Side-chain changes in an antibody Fv modelled against a TGS domain-containing protein

The target is a TGS domain-containing protein: MMEVWSVEEYVEVELPNGEVKRVSGELTAEGIKEIARNIGVKKFTVEMNGELLTPEDFPITSGRVIIKEYNEAK

The starting heavy and light chains, each numbered sequentially, are: VH: EVQLVESGGGLVQPDGSLRLSCAVSGYSISGNTRYNWIRQTPGKGLEWVASVFQIGGEYYNPSVKGRITISRDGSKNTFYLQMNSLRAEDTAVYYCAKLRLAIAPRPLDVWGQGTLVTVSS VL: DIQLTQSPSSLSASVGDRVTITCRASKSVYFSNIITLNWYQQKPGRAPKLLIYAASNLQSGVPSRFSGSGSGTDFTLTISSLQPEDFATYYCQQRYSKPLTFGQGTKVEIK

Backbone model:
Amino acid sequence: MMEVWSVEEYVEVELPNGEVKRVSGELTAEGIKEIARNIGVKKFTVEMNGELLTPEDFPITSGRVIIKEYNEAK
Amino acid sequence: EVQLVESGGGLVQPDGSLRLSCAVSGYSISGNTRYNWIRQTPGKGLEWVASVFQIGGEYYNPSVKGRITISRDGSKNTFYLQMNSLRAEDTAVYYCAKLRLAIAPRPLDVWGQGTLVTVSS
Amino acid sequence: DIQLTQSPSSLSASVGDRVTITCRASKSVYFSNIITLNWYQQKPGRAPKLLIYAASNLQSGVPSRFSGSGSGTDFTLTISSLQPEDFATYYCQQRYSKPLTFGQGTKVEIK
């Protein structure tokens, strides 16, 4: 069985339910908003390696970000 | 306690070069964090200069693009701002800062004391 | 770029006065329900100090006389009863997009 390598970079997006989506190329702040909207999450935070991200940190071209539902019970 | 200390400021001639240091204590710079250089002048107020994010790369204000480079040395827990082709408008107090925007259980916003860079004729 | 315009540029007030400072953003600073607009206090010779993050959240250790509010592109910092230690310059800051930008500042002087 021949293994085919993909040279395309991607970003993994972990959803609140633990599922992971792959975004080819770059992930933008607008892309994150769209992903959250498509899964019905109105309030969210985005983390990468334990650090909270803001739109200023985008675009991201590799790695894994985590979308968490935001609750005001802090 | 996280502390940031800038150094390396001073008087420099136009078109000269200078390297600023931001020594970090109380937190490893190889951790998940983002650091900024912000400068301040009486005329332009506070101006963001550059950022580094551990794995997301380096970002620069267009006003300094091509003249300024961020670098880091994990063994010294220190960030650097290399400034080249300096101009009079680069005269400012330069702060390094760990800035946070998001709501978190332990929000962290830490600034150094600043270091003065003066570009004179 | 997102421009932040503060009003007024300076003001004088007496101890005990209610002080209101506004910041208008040229574009949206919303990311989801989080407003990426902060307020800083800076005293002469000192680095800026975070007062309010995400438009309305009080940073730990900041007196409760400080508050932030706003919607759309118009934001307000309020000091409910001005104290002598509140003599400073106040800045708004957006963290929505690069370049990160600050308002031009509002200098608060005590009469």

All structures and binding outcomes described here are computed predictions, not measurements.

Trial 1 makes heavy Lys98→Ile/light Tyr96→Arg. The lysine only grazes target Glu51, while the tyrosine hydrogen-bonds to target Lys33, rests on Pro55 and pairs its backbone with that of Glu56. The variant ranks lower, so the starting design remains the incumbent. No reliable pose emerges, but arginine beside target Lys33 could bring like charges together.

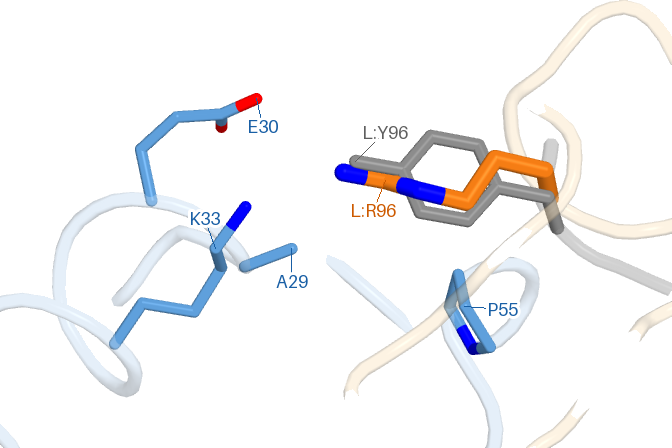
Light Tyr96→Arg is shown near target Lys33 and Pro55, with the old side chain gray, the new one orange and target residues blue. The close-ups each come from a single predicted structure, whose polar contacts are dashed; a bond that most other predictions lack is treated as absent in the text.

Trial 2 makes light Asn33→Ile, replacing a CDR-L1 residue that lies against target Lys43. The result is a large predicted gain, and the variant becomes the incumbent. Isoleucine keeps that contact and also reaches target Thr45 and Tyr70. Its branched hydrocarbon probably suits the threonine methyl group and tyrosine ring better than a polar amide does, outweighing the backbone hydrogen bonds lost by light Arg95 and Tyr96.

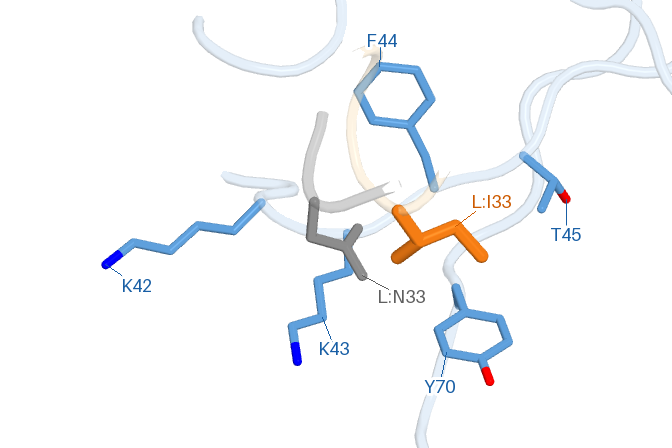
Light Asn33→Ile is shown with target Lys43, Thr45 and Tyr70.

Trial 3 combines heavy Phe53→Met/light Phe31→Val/light Arg95→Lys. Heavy Phe53 touches target Glu56 and Asp57, and light Arg95 forms a salt bridge with that glutamate. Light Phe31 nestles in a largely nonpolar target patch formed by Ala29, Ile32, Lys33, Phe44, Val46, Pro55 and Phe58. Predicted affinity decreases sharply. The variant cannot be placed with confidence. Valine may be too small for the patch, though any of the three mutations could contribute.

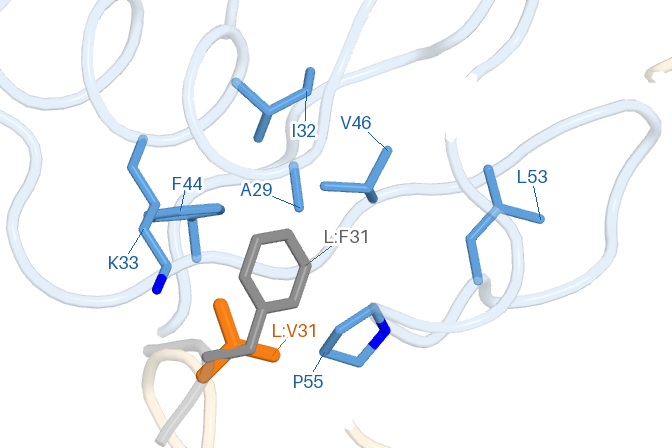
Light Phe31→Val is shown with target Ala29, Ile32, Phe44, Val46 and Pro55.

Trial 4 makes heavy Ile55→Tyr/light Phe31→Ile. The original isoleucine contacts target Met48, and the phenylalanine fills the nonpolar patch. This design ranks lower. Heavy Tyr55 retains target Met48 and adds contacts with Thr61 and Ser62, but light Ile31 reaches only target Pro55. The vacated patch is the likelier cause, suggesting that hydrophobicity without a broad ring is insufficient there.

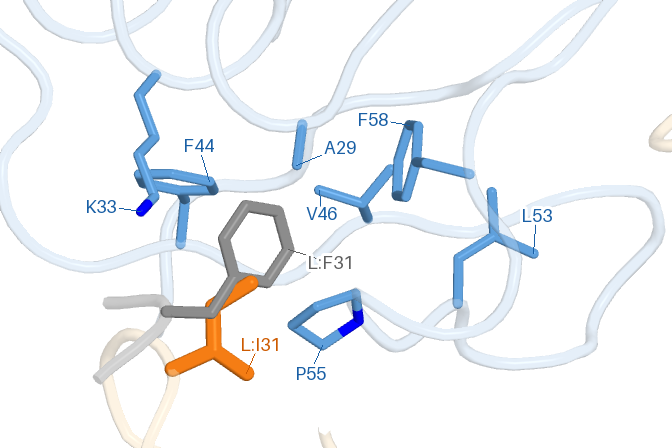
Light Phe31→Ile is shown with target Phe44, Val46, Pro55 and Phe58.

Trial 5 tests light Tyr30→Pro/light Tyr96→Phe. The first tyrosine just brushes target Lys33, whereas the second hydrogen-bonds to target Glu30 and Lys33 and lies on Pro55. A large predicted loss follows. With no dependable pose, only general chemistry offers reasons: phenylalanine lacks the hydrogen-bonding hydroxyl, and proline may distort the loop that presents light Phe31.

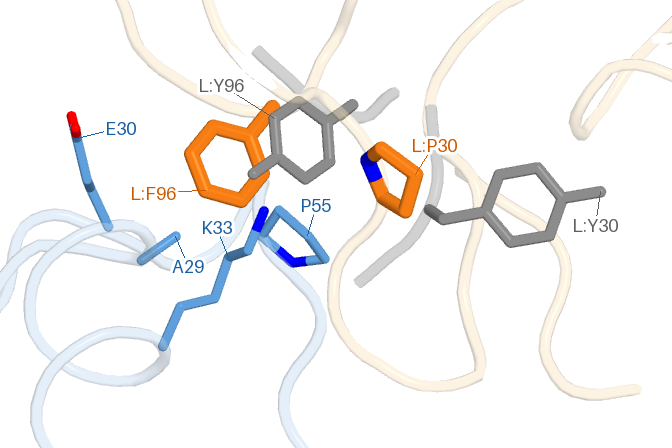
Light Tyr30→Pro/light Tyr96→Phe is shown with target Glu30, Lys33 and Pro55.

Trial 6 makes heavy Arg34→Ile/heavy Tyr59→Trp/light Lys98→Tyr. The arginine lies against target Glu56 and forms a salt bridge with Asp57. The tyrosine hydrogen-bonds to the target backbone at Pro59, and the lysine does so at Glu56 and Phe58. The variant ranks far lower. Its pose is uncertain, but removing positive charges that face an acidic stretch is a plausible cause.

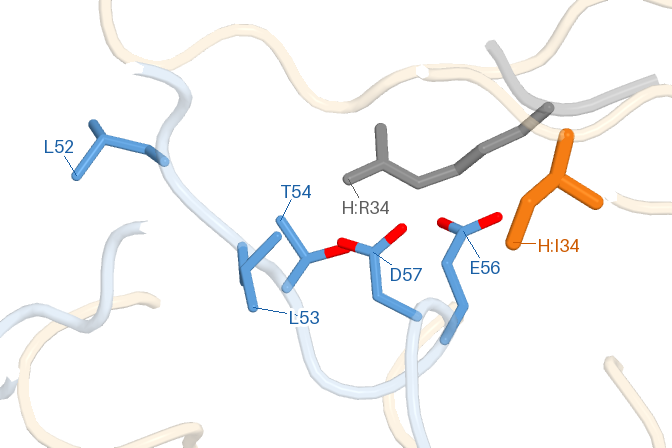
Heavy Arg34→Ile, laid onto the earlier design's pose, is shown with target Glu56 and Asp57.

Trial 7 combines heavy Leu101→Lys/light Ser32→Ile/light Lys98→Arg. The leucine skims target Thr54 and Glu56. The serine hydrogen-bonds to the target backbone at Phe44, and the light-chain lysine at Glu56 and Phe58. Predicted affinity is essentially unchanged, and the incumbent stays. Light Ile32 touches target Phe44 without the hydrogen bond, and light Arg98 keeps only the bond to target Glu56. The pose shifts, letting heavy Arg106 form a salt bridge with target Asp57, which may offset these losses.

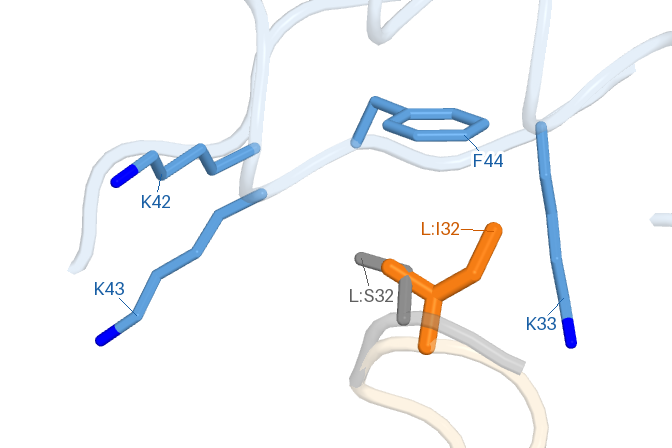
Light Ser32→Ile is shown with target Lys42, Lys43 and Phe44.

Trial 8 makes heavy Arg34→Lys/heavy Phe53→Trp/light Lys98→Arg. Both heavy-chain residues sit against target Glu56 and Asp57, with the arginine's salt bridge going to the aspartate, while the light-chain lysine bonds to the neighboring target backbone. Predicted affinity increases, and all three mutations pass into the incumbent. Heavy Lys34 forms salt bridges with both acids, heavy Trp53 spans target Asp57 and Ile60, and light Arg98 preserves the backbone bonds. Heavy Ile55 also gains hydrogen bonds to target Thr61. Better charge pairing and a larger ring may both help, but their effects cannot be separated.

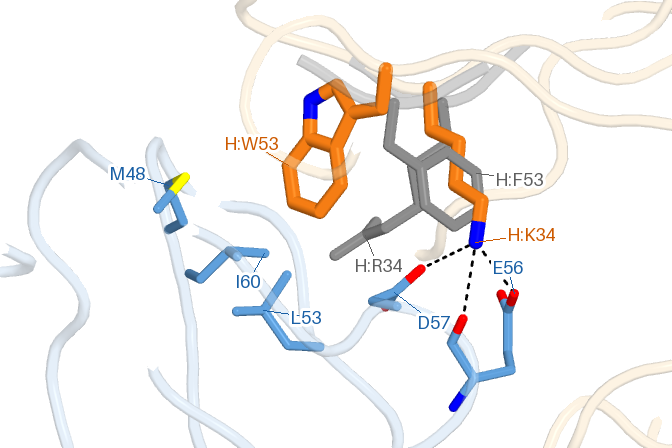
Heavy Arg34→Lys/heavy Phe53→Trp is shown with target Glu56, Asp57 and Ile60, the old binder laid onto the new pose.

Trial 9 tests heavy Tyr59→Leu/light Tyr96→Arg. The heavy-chain tyrosine now makes only marginal contact with target Phe58 and Pro59, while the light-chain one engages target Lys33, Pro55 and the Glu56 backbone. The outcome is a predicted loss. Light Arg96 still rests on target Pro55 but loses the hydrogen bonds and puts a positive charge near target Lys33. Repulsion there would also fit trial 1.

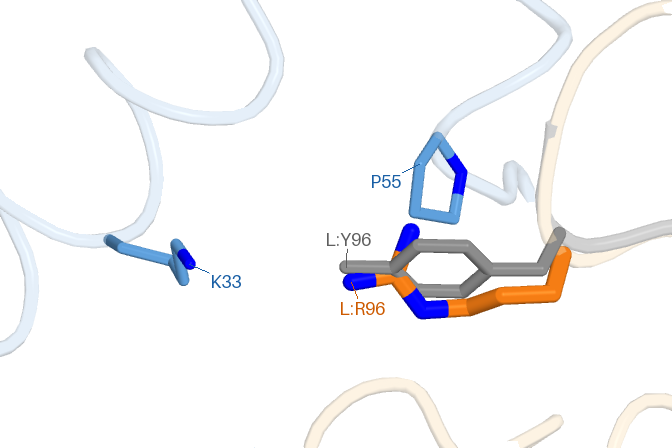
Light Tyr96→Arg is shown with target Lys33 and Pro55.

Trial 10 combines heavy Arg100→Tyr/heavy Leu101→Tyr/light Ser32→His. The arginine forms salt bridges with target Glu51 and Asp57, the leucine pairs backbones with target Leu52, and the serine bonds to the target backbone at Lys42 and Phe44. The design ranks much lower. All these polar interactions disappear, although heavy Tyr100 still touches target Glu51 and light His32 touches target Phe44. The rings apparently cannot make up for the lost charge and hydrogen bonding.

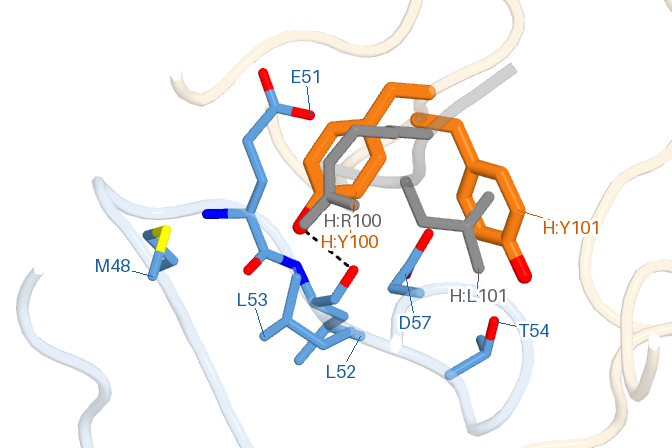
Heavy Arg100→Tyr/heavy Leu101→Tyr is shown with target Glu51, Leu52 and Asp57.

Trial 11 makes heavy Lys34→Asn/light Ile33→Tyr. The lysine pairs with target Glu56 and Asp57, and the isoleucine covers target Lys43, Thr45 and Tyr70. The predicted loss is large. The short, neutral asparagine scarcely reaches the acids, the tyrosine gives up target Thr45, and heavy Trp53 parts from target Asp57 and Ile60. The missing charge probably matters, as in trial 6, but a poorly fitting tyrosine may share the blame.

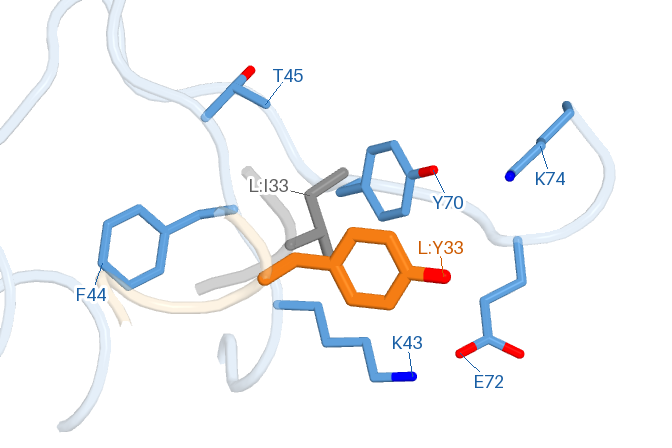
Light Ile33→Tyr is shown with target Lys43, Thr45 and Tyr70.

Trial 12 makes light Tyr96→His alone, altering the ring that lies on target Pro55 and hydrogen-bonds to Lys33. Predicted affinity decreases. Histidine keeps the proline contact and the backbone pairing with target Glu56 but loses the bond to the lysine, and some heavy-chain contacts also lapse. Tyrosine's hydroxyl therefore seems useful, consistent with the arginine and phenylalanine variants.

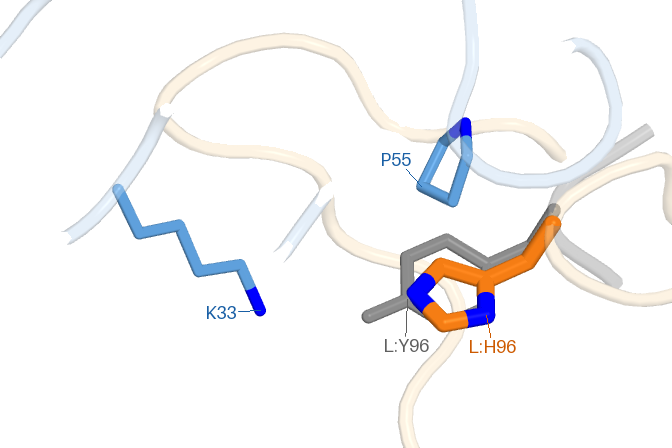
Light Tyr96→His is shown with target Lys33 and Pro55.

Trial 13 tests heavy Asn32→Asp/light Phe31→Trp. The asparagine grazes target Asn49, and the phenylalanine now contacts target Lys33, Phe44, Val46, Thr54 and Pro55. The variant ranks higher and becomes the incumbent. Heavy Asp32 hydrogen-bonds to target Asn49. Light Trp31 keeps the old contacts, extends to target Ala29 and Ile32, and bonds to the target backbone at Leu53. An indole offers both more surface and a hydrogen-bond donor, which plausibly suits this patch, although the aspartate may contribute too.

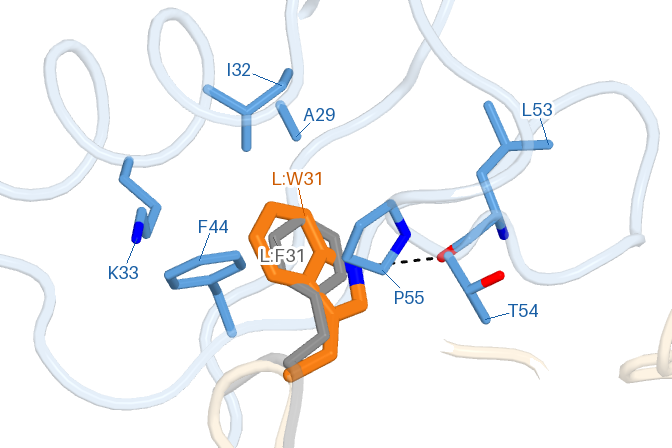
Light Phe31→Trp is shown with target Ala29, Ile32, Phe44 and Leu53.

Trial 14 makes light Trp31→Gln, exchanging the ring that spans the nonpolar patch for an amide. This brings a predicted loss. Glutamine hydrogen-bonds to target Lys33 but retains none of the packing. Because the mutation stands alone, it strengthens the inference from valine and isoleucine that the position favors a large aromatic side chain.

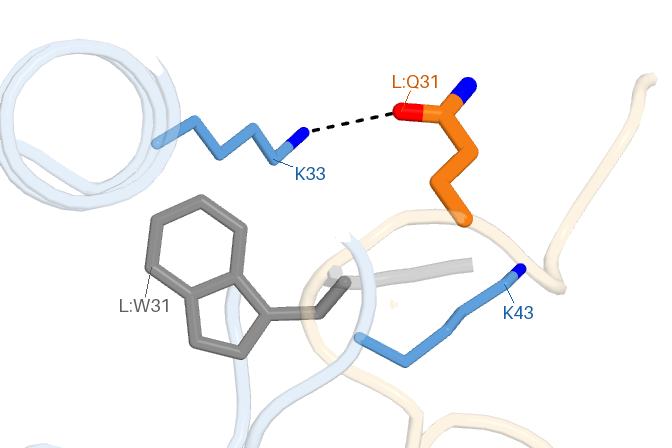
Light Trp31→Gln is shown with target Lys33 and Lys43, the old binder laid onto the new pose.

Trial 15 makes heavy Lys98→Gly/heavy Arg100→Met in CDR-H3. In the incumbent, both residues form salt bridges with target Glu51. Predicted affinity decreases. Neither replacement holds a stable contact with the target, and heavy Ile55 loses contacts around target Thr61. Depriving the glutamate of its positive partners is the likely reason.

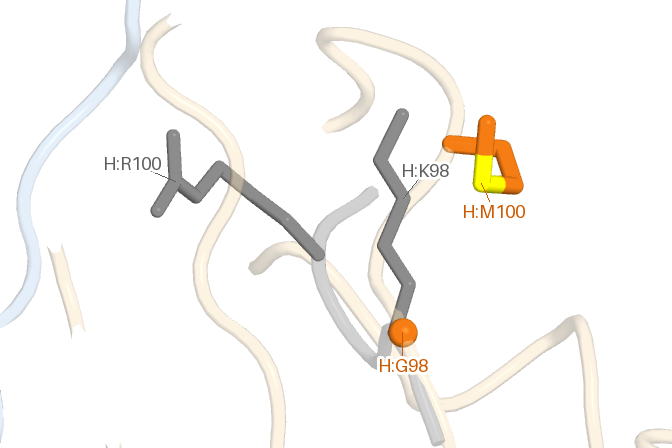
Heavy Lys98→Gly/heavy Arg100→Met is shown with the old binder laid onto the new pose and no target residue near enough to draw.

Trial 16 combines heavy Gly56→Ile/light Leu100→His. The glycine lies at the fringe of target Pro59 and Ile60, and the leucine rests against target Glu56. The design ranks lower. Yet heavy Ile56 meets target Met48 and Ile60, and light His100 adds a hydrogen bond to target Glu56, so the local contacts do not explain the result. Heavy Trp53 and Ile55 both lose target Ile60, hinting that the added bulk displaces its neighbors.

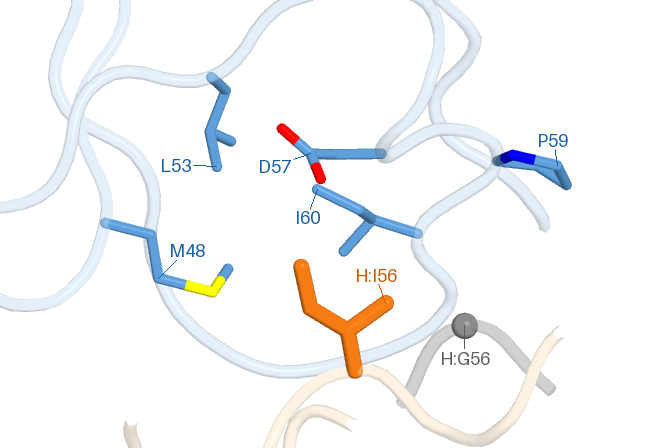
Heavy Gly56→Ile is shown with target Met48, Pro59 and Ile60.

Trial 17 makes light Arg95→Thr, at a residue whose backbone hydrogen-bonds to target Thr54. The variant ranks about level, and the incumbent is kept. Threonine only brushes target Glu56, and the pose shifts. Heavy Lys34 loses its salt bridges while heavy Ala104 and Arg106 engage target Leu52, so the changes may roughly cancel.

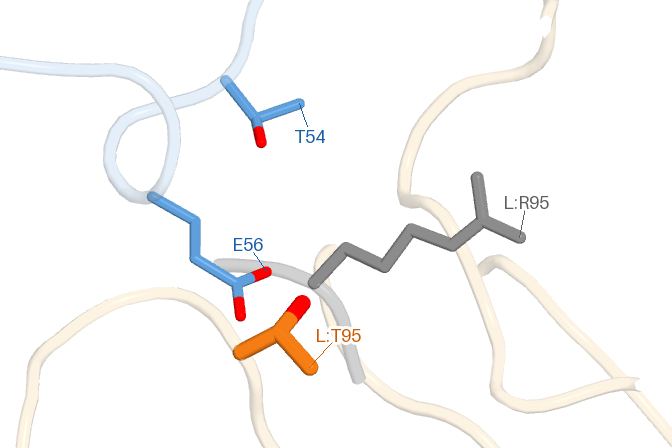
Light Arg95→Thr is shown with target Thr54 and Glu56.

The best design overall comes from trial 13 and carries heavy Asn32→Asp/Arg34→Lys/Phe53→Trp and light Phe31→Trp/Asn33→Ile/Lys98→Arg. It ranks far higher than the start, and its interface is predicted with moderate confidence.

Its sequences are: VH: EVQLVESGGGLVQPDGSLRLSCAVSGYSISGDTKYNWIRQTPGKGLEWVASVWQIGGEYYNPSVKGRITISRDGSKNTFYLQMNSLRAEDTAVYYCAKLRLAIAPRPLDVWGQGTLVTVSS VL: DIQLTQSPSSLSASVGDRVTITCRASKSVYWSIIITLNWYQQKPGRAPKLLIYAASNLQSGVPSRFSGSGSGTDFTLTISSLQPEDFATYYCQQRYSRPLTFGQGTKVEIK

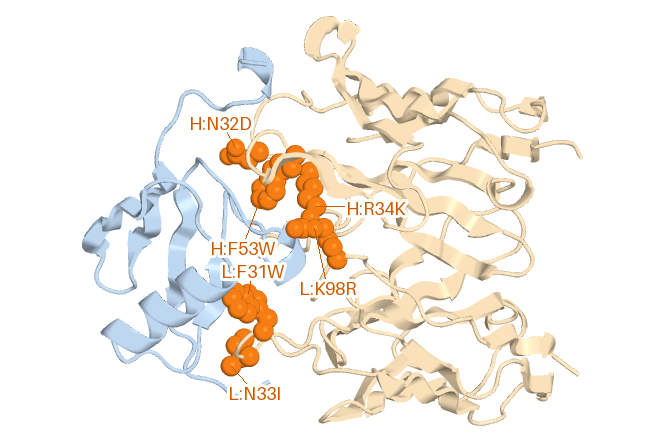
The whole final complex is shown with the target pale blue, the binder pale orange and side chains that differ from the start as orange spheres.

The predictions favor a binder that covers the target's nonpolar surfaces and meets its acids with positive charge. In the light chain, this means a large aromatic at position 31, preferably tryptophan, against target Ile32, Phe44, Val46 and Pro55. Isoleucine at light 33, against target Thr45 and Tyr70, gives the clearest predicted gain from a single mutation. Tyrosine is favored at light 96, beside target Pro55, although its hydrogen bond to target Lys33 is absent from the final model.

Target Glu51, Glu56 and Asp57 appear best served by basic side chains at heavy 34, 98 and 100, with lysine or arginine at light 98 bonding to the nearby backbone. Heavy Trp53 and Ile55 supply nonpolar cover for target Met48 and Ile60. These preferences rest on combined mutations and are less certain. The predictions disfavor smaller residues at light 31, positive charge at light 96 and neutral replacements for the acids' partners. Added bulk also deserves caution where its new contacts come at the expense of its neighbors'.